# Designing a nanobody against Cas2

The target is the bacterial CRISPR-associated endoribonuclease Cas2.

Target sequence: MFYVVSYDITDNKKRNKIIKYLESYGVRVQYSVFEAELNETQLNSLKRNLKKSINLNEDTIRIYPLCSECRKKIETIGIDKGSYYKKDFLIV

Starting nanobody (both chains numbered sequentially): QVQLQESGGGLVQPGGSLRLSCAASGDISSIDLMGWYRQSPGKQRELVATISTDGDAVHVYSVKGRFTISRENAKNAWYLQMNSLKPEDTGVYYCHAALKSLGVSWGQGTQVTVSS

The two are predicted to dock like this:
């Protein structure tokens, strides 16, 4: 199923680590937004690992399921920032 | 610490097949998700397929039915079988692992070229 993952994480080092981790599952499409195709096992693993890694009193991660027909109707106004973040992400 | 080594890339004609392999070494128990990405020249790196430690696979729509990710637990390896290759599949293919610690590991990349 397709998911939109939005995050608000206070600590810079923790945020950068989580960004690199989320890029394993999907594509960064905005500064704090990822899109990912996940099955139930992958979603549960993602949620478990993120919960262990954030400060539950300060940080927030929201996960929105999006049906396949709704996904086809996504519109972008302005530049597609996905290509910028993908380029910046390429550190191995 | 997980190290990844790709193999199996090369030059192939349209309609042909290749099988990419990724061998993992180091702290194998720390791996939570395994996958393949590709990057065409001048384009975005894109996810191709992932497989969980339980064997559940996800393929992106553009390769569904043509590419298959699989894993071999006994060899600490996962594979990308690529069939019905098209020129647009040309690019550098990277194996990838997401770790339980939120760490990530990448292979060095292997070139796949599809041309007549």
């Amino acid at each position: 199923m397709f998911y939109v993952v939005s995050y608000d994480i206070t600590d810079n080092k923790k945020r950068n680590k989580i960004i690199k981790y989320l890029e394993s599952y999907g594509v960064r499409v905005q500064y704090s937004v990822f899109e990912a195709e996940l099955n139930e096992t992958q979603l549960n693993s993602l949620k478990r690992n993120l919960k262990k890694s954030i400060n539950l009193n300060e940080d927030t991660i929201r996960i929105y399921p999006l049906c396949s027909e709704c996904r086809k109707k996504i519109e972008t106004i302005g530049i597609d920032k996905g290509s910028y973040y993908k380029k910046d992400f390429l550190i191995v | 610490q997980v190290q990844l080594q790709e193999s199996g890339g090369g030059l192939v004609q349209p309609g042909g097949s290749l099988r990419l392999s990724c061998a993992a070494s180091g702290d194998i128990s720390s791996i939570d998700l395994m996958g393949w990405y590709r990057q065409s020249p001048g384009k975005q790196r894109e996810l191709v397929a992932t497989i969980s430690t339980d064997g559940d696979a996800v393929h992106v729509y553009s390769v569904k039915g043509r590419f298959t990710i699989s894993r071999e637990n006994a060899k600490n390896a996962w594979y990308l079988q690529m069939n019905s290759l098209k020129p647009e599949d040309t690019g550098v293919y990277y194996c990838h692992a997401a770790l339980k610690s939120l760490g990530v590991s990448w292979g060095q990349g292997t070139q796949v070229t599809v041309s007549s």

All structures here are models, and the effects on binding are estimates that no experiment has tested.

## D54F, L99Q and V104Y

The starting nanobody, our first reference, has no dependable placement on Cas2, so its contacts are unknown. What happens with aromatic rings at CDR2 position 54 and CDR3 position 104, plus a polar glutamine at 99?

Prediction: The mutant scores below the reference. Its placement is also uncertain, so no contact explains the loss.

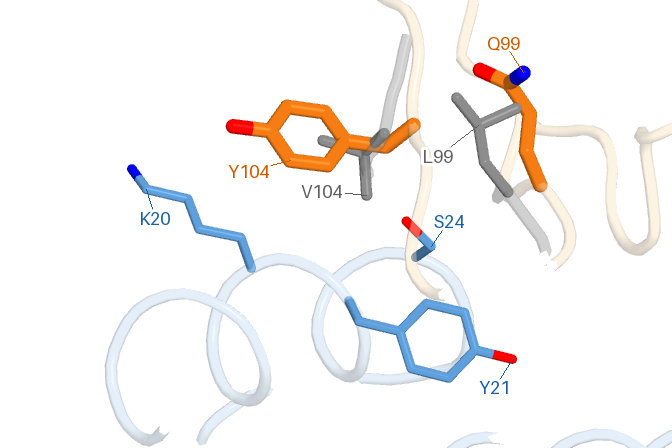
V104Y and L99Q with target K20, Y21 and S24, showing old side chains in gray, new ones in orange and target residues in blue. Here and below, any dashes link polar atoms that lie close in one sampled model; the text counts only contacts that most of the models share.

## D32F, S52Y and L102I

This mutant puts rings in CDR1 and CDR2 and moves a side-chain branch in CDR3. Does the added aromatic surface help?

Prediction: Computed binding goes down. The nanobody still finds no reliable position, leaving the cause unclear.

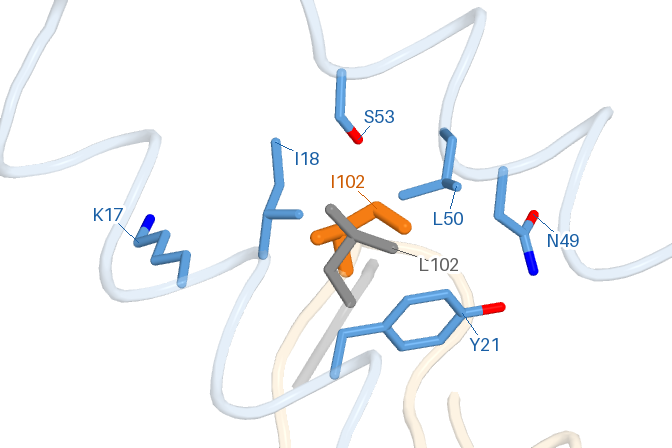
L102I with target K17, I18, Y21, N49, L50 and S53.

## K100Q

Glutamine removes a positive charge from CDR3 while keeping the position polar. Does that charge matter?

Prediction: The mutant is about level with the reference, its placement still unresolved. K100 stays.

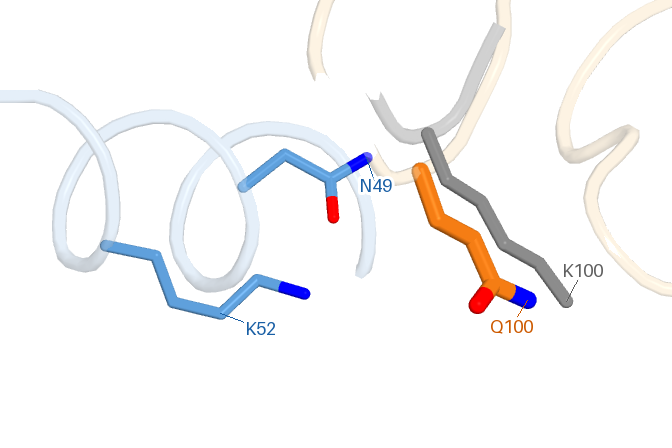
K100Q with target N49 and K52.

## D32E, D56L and V104I

An acid in CDR1 grows longer, one in CDR2 turns hydrophobic, and a CDR3 valine gains a carbon. How does the combination fare?

Prediction: Predicted affinity falls. Neither model is firm enough to show why, and the starting design remains the reference.

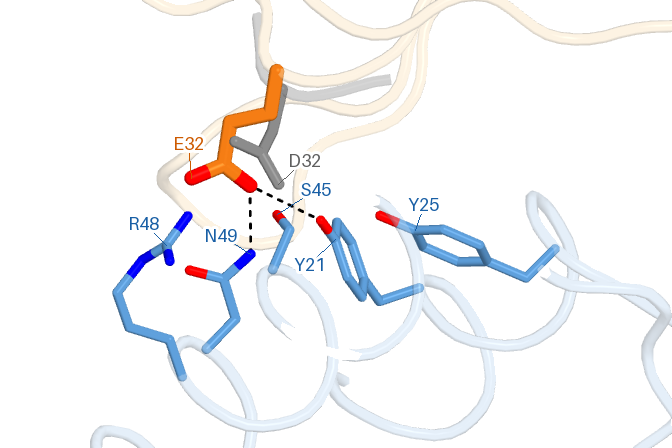
D32E with target Y21, Y25, S45, R48 and N49.

## L33N, H96F and L102V

CDR1 trades a leucine for a polar amide, while CDR3 gains a phenylalanine and a shorter hydrophobic residue. None of the old side chains has established contacts. What follows?

Prediction: This mutant comes out far ahead in the prediction and becomes the reference, now with a well-defined pose. Binder N33 hydrogen-bonds to target Q42 and the backbone of S24, and rests against Y25. Binder F96 lies on target S24, while binder V102 nestles among target I18, Y21, N49 and S53. Polar anchoring beside compact packing may explain the gain, but no single mutation can take the credit.

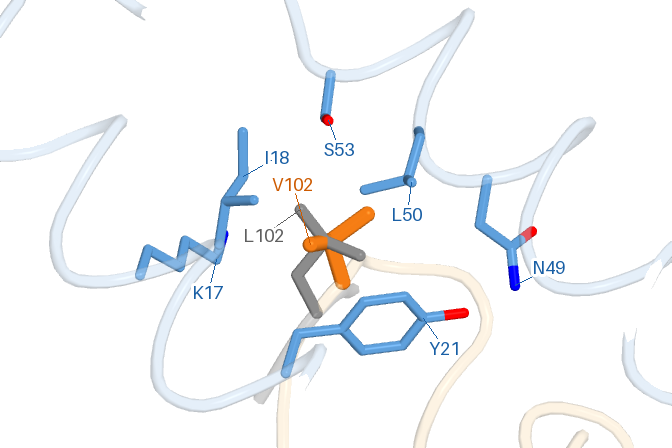
L102V with target K17, I18, Y21, N49, L50 and S53.

## D32G and V104I

Binder D32 touches target S45, forms a salt bridge with R48 and hydrogen-bonds to N49. Binder V104 sits against target Y21 and S24. What if the first loses its side chain and the second grows?

Prediction: Computed binding drops sharply, and the pose becomes uncertain. Glycine may loosen CDR1, or isoleucine may crowd the target helix.

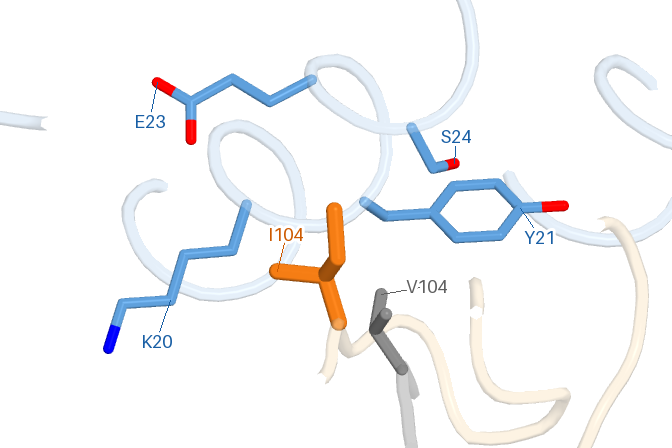
V104I with target K20, Y21, E23 and S24.

## F96Y

The ring of binder F96, in CDR3, rests on target S24. What does adding a hydroxyl do?

Prediction: The mutant scores far below the reference. Yet Y96 keeps the packing and adds a hydrogen bond to the backbone of target S24. The contacts do not explain the loss, though burying a hydroxyl could cost more than its bond repays.

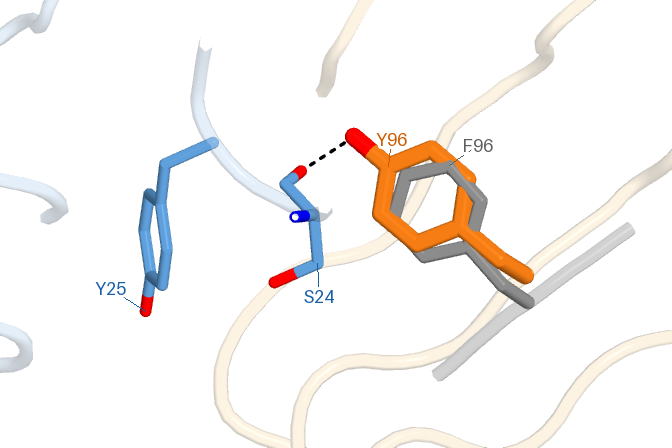
F96Y with target S24 and Y25.

## S52Q, V58P and V102L

In CDR2, binder S52 hydrogen-bonds to target N39 and touches T41 and Q42, while binder V58 meets target E37. Binder V102 occupies the patch beside target Y21. Is there room for two longer side chains and a proline?

Prediction: Predicted affinity falls steeply, and no dependable pose remains. Either longer residue could overfill its site, or proline could distort CDR2.

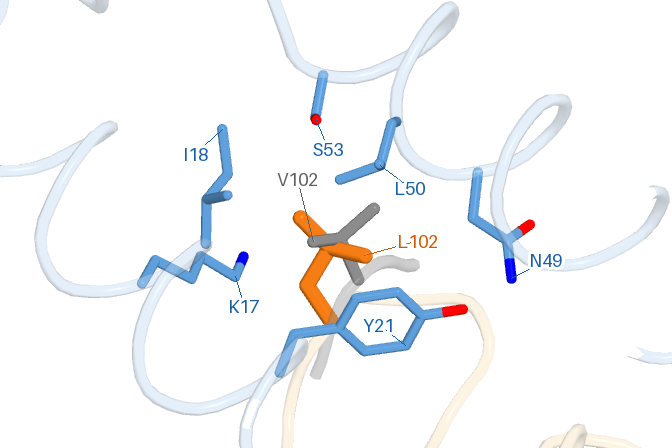
V102L with target K17, I18, Y21, N49, L50 and S53.

## N33G and S52K

Binder N33 links target S24, Y25 and Q42, and binder S52 bonds to target N39. How do glycine and a long, charged lysine compare?

Prediction: They come out far behind in the prediction, with placement in doubt. Glycine cannot make the amide's hydrogen bonds, and lysine may fit poorly in a serine's space.

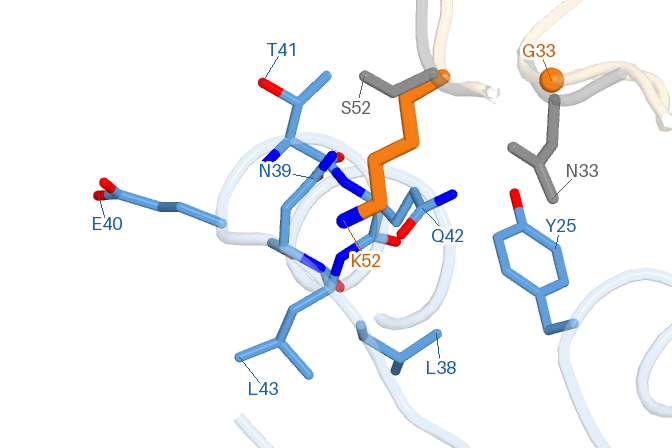
S52K and N33G overlaid on the reference pose, with target Y25, L38, N39, E40, T41, Q42 and L43.

## D54S and V102G

Binder D54, in CDR2, touches and hydrogen-bonds to target T41. Binder V102 contacts target I18, Y21, N49 and S53. What comes of shrinking both?

Prediction: Computed binding goes down a long way, and the model no longer settles. Glycine would leave the valine's patch uncovered, and serine may not reach target T41.

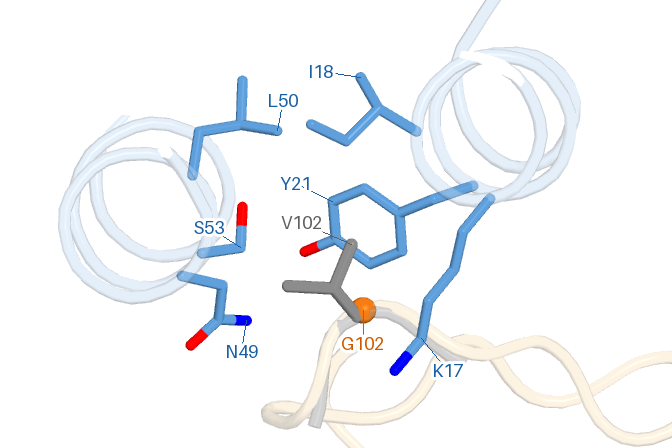
V102G overlaid on the reference pose, with target K17, I18, Y21, N49, L50 and S53.

## S52N and V102F

Asparagine could in principle take over binder S52's bond to target N39, and phenylalanine offers more surface than binder V102 beside target Y21. Do these sites accept them?

Prediction: The mutant scores well below the reference and has no reliable pose. Crowding at one or both sites is plausible.

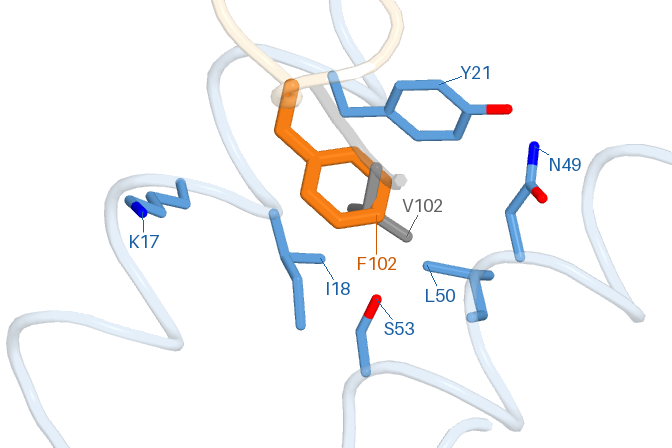
V102F with target K17, I18, Y21, N49, L50 and S53.

## D32Y, T50D and L99F

Binder D32 pairs with target R48, binder T50 in CDR2 hydrogen-bonds to target Q42, and binder L99 only grazes target Y21 and N49. What is the effect of two rings and a new acid?

Prediction: Predicted affinity falls heavily, and the placement becomes unclear. The rings may compete for space, or the charge at 50 may be poorly accommodated.

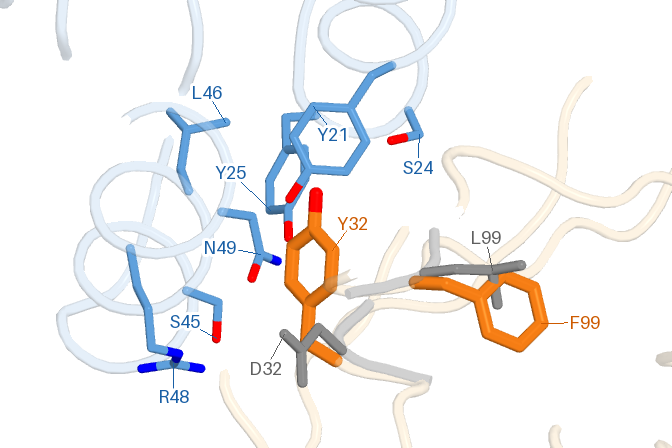
D32Y and L99F overlaid on the reference pose, with target Y21, S24, Y25, S45, L46, R48 and N49.

## D32V

Valine can make neither binder D32's salt bridge to target R48 nor its hydrogen bond to target N49. How does this single swap turn out?

Prediction: Predicted affinity rises, and V32 joins the reference. It only brushes target Y21, Y25, S45 and N49. Elsewhere, binder L99 gains a backbone hydrogen bond to target Y21, while binder V102 loses contact with target I18. A small neutral residue may let the loops settle better, without the cost of stripping water from an acid.

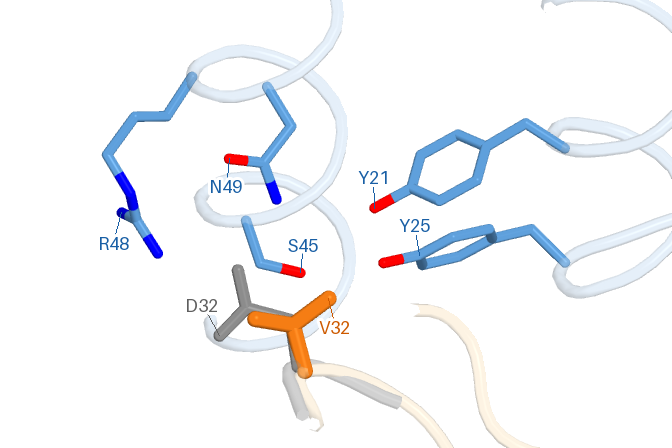
D32V with target Y21, Y25, S45, R48 and N49.

## N33S, T53S and S101D

Binder N33 bonds to target S24 and Q42, binder T53 in CDR2 skims target T41, and the backbone of binder S101 in CDR3 bonds to target K17. What do two smaller residues and an acid near that lysine bring?

Prediction: The mutant lands far behind in the prediction, without a trustworthy pose. Serine may be too short to replace N33, although the other mutations could contribute.

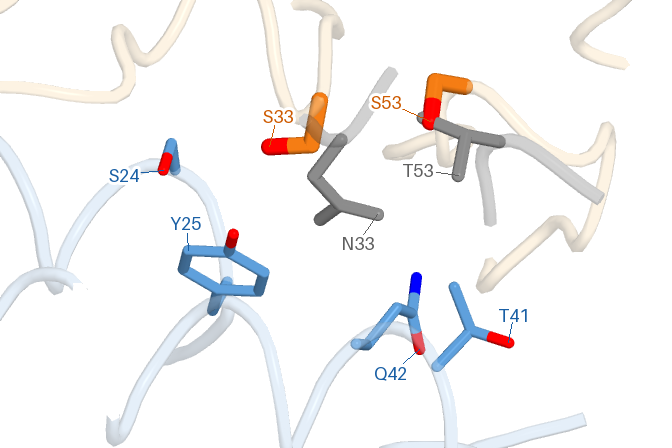
N33S and T53S with target S24, Y25, T41 and Q42.

## I28V

Binder I28, in CDR1, makes no lasting contact with Cas2. Does trimming it change anything?

Prediction: Computed binding holds about steady. Valine also stays clear of the target, which probably explains the tie. I28 is retained.

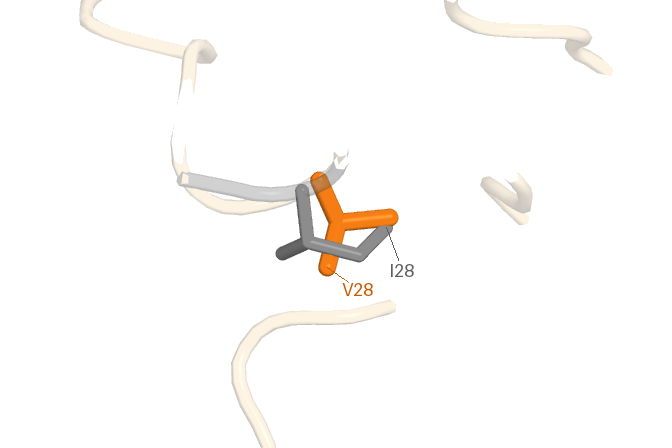
I28V, with no target residue close enough to draw.

## S52N, F96H and V102L

Binder S52 bonds to target N39, binder F96 covers target S24, and binder V102 touches target Y21, N49 and S53. What if 52 becomes an amide while 96 and 102 return to their starting residues?

Prediction: Computed binding goes down markedly, and the pose is no longer secure. This fits a role for F96 or V102 in the earlier gain, but S52N clouds the comparison.

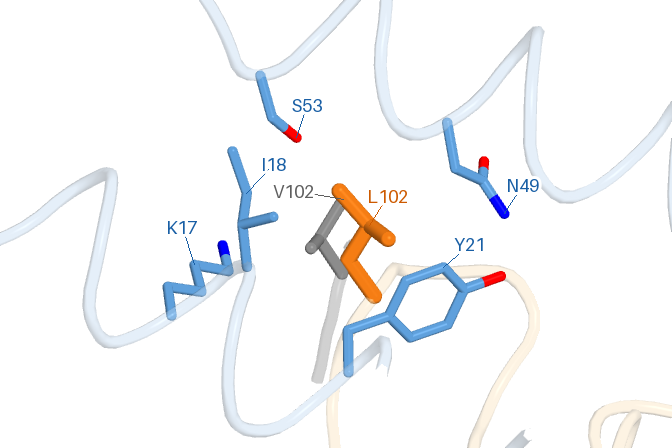
V102L with target K17, I18, Y21, N49 and S53.

## A57G and G103H

Binder A57, in CDR2, has no persistent target contact, and binder G103, in CDR3, lightly touches target K17 and Y21. What happens when one loop gains a glycine and the other loses one?

Prediction: The mutant scores above the reference and replaces it. The backbone of binder G57 hydrogen-bonds to target Q42, binder H103 just grazes target Y21, and binder V32 now rests on target S45. Glycine's flexibility may permit the new bond, but neither mutation is tested alone.

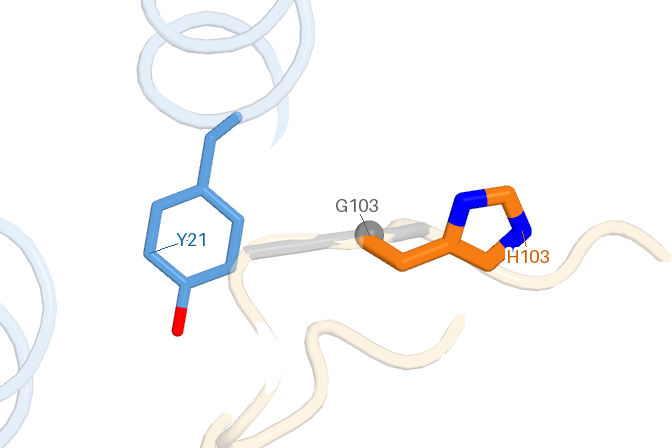
G103H with target Y21.

## T50I and D54Q

Binder T50 now sits loosely near target S24, Y25 and Q42, while binder D54 hydrogen-bonds to target N39 and T41. How do a hydrophobic isoleucine and a longer, neutral amide perform?

Prediction: Predicted affinity falls substantially. Binder I50 packs against target Y25, but binder Q54 makes no stable contact. Binder S52 also loses its bond to target N39, which binder D56 picks up. The disrupted CDR2 network probably outweighs the added packing.

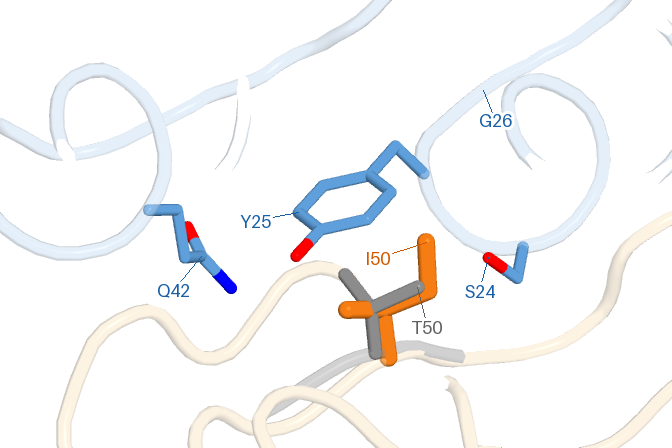
T50I with target S24, Y25, G26 and Q42.

## V32A

Binder V32 leans on target S45. What changes when only a methyl group remains?

Prediction: The two designs score about the same, so V32 stays. Binder A32 lightly touches target Y21, Y25, S45 and N49, and binder framework residue Y61 gains a bond to the backbone of target Y25. Valine's packing therefore seems dispensable, suggesting that its earlier benefit came from replacing the acid.

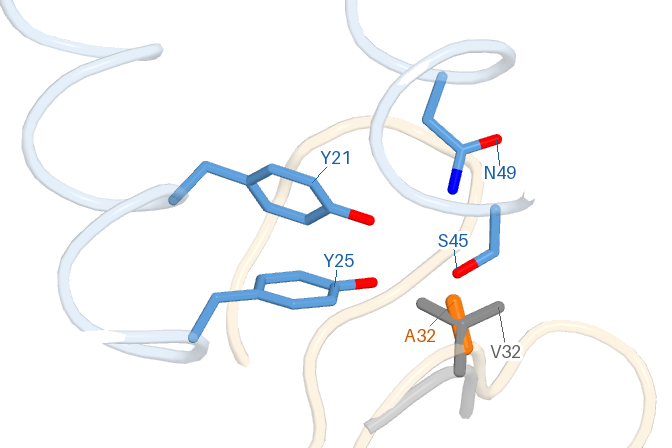
V32A with target Y21, Y25, S45 and N49.

## The final design

The best design carries D32V, L33N, A57G, H96F, L102V and G103H. It comes out far ahead of the start in the prediction, with a confidently modeled interface.

Final sequence: QVQLQESGGGLVQPGGSLRLSCAASGDISSIVNMGWYRQSPGKQRELVATISTDGDGVHVYSVKGRFTISRENAKNAWYLQMNSLKPEDTGVYYCFAALKSVHVSWGQGTQVTVSS

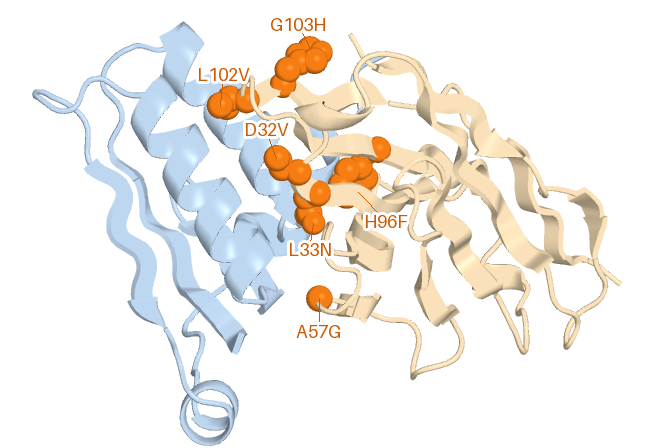
The final complex, with Cas2 pale blue, the nanobody pale orange and side chains that differ from the start as orange spheres.

## What Cas2 wants from a binder

The predictions favor compact nonpolar packing around target Y21 and S24. Binder A98, V102 and V104 cover the tyrosine, and F96 and V104 cover the serine. The backbones of binder L99 and S101 add hydrogen bonds to target Y21 and K17. At binder position 32, a small neutral side chain is preferred, with valine and alanine about equal.

Around target N39, T41 and Q42, the models favor short polar groups. Binder N33 bridges target S24 and Q42, binder S52 and D54 bond to target N39, and D54 also holds target T41. Binder H59 and the backbone of G57 converge on target Q42.

The framework extends the interface, though no mutant probes it. Binder Y37 meets target E23, L47 and Y61 meet target V27, Q44 meets target S83, K86 and K87, and R45 meets target F89.

The clearest thing to avoid is tyrosine at binder position 96. The predictions also discourage enlarging binder S52, replacing N33 or D54, and moving away from valine at 102 or 104, although that evidence comes only from combined mutations. An extra contact is no guarantee: here, computed binding goes down with a new hydrogen bond and up with the loss of a salt bridge.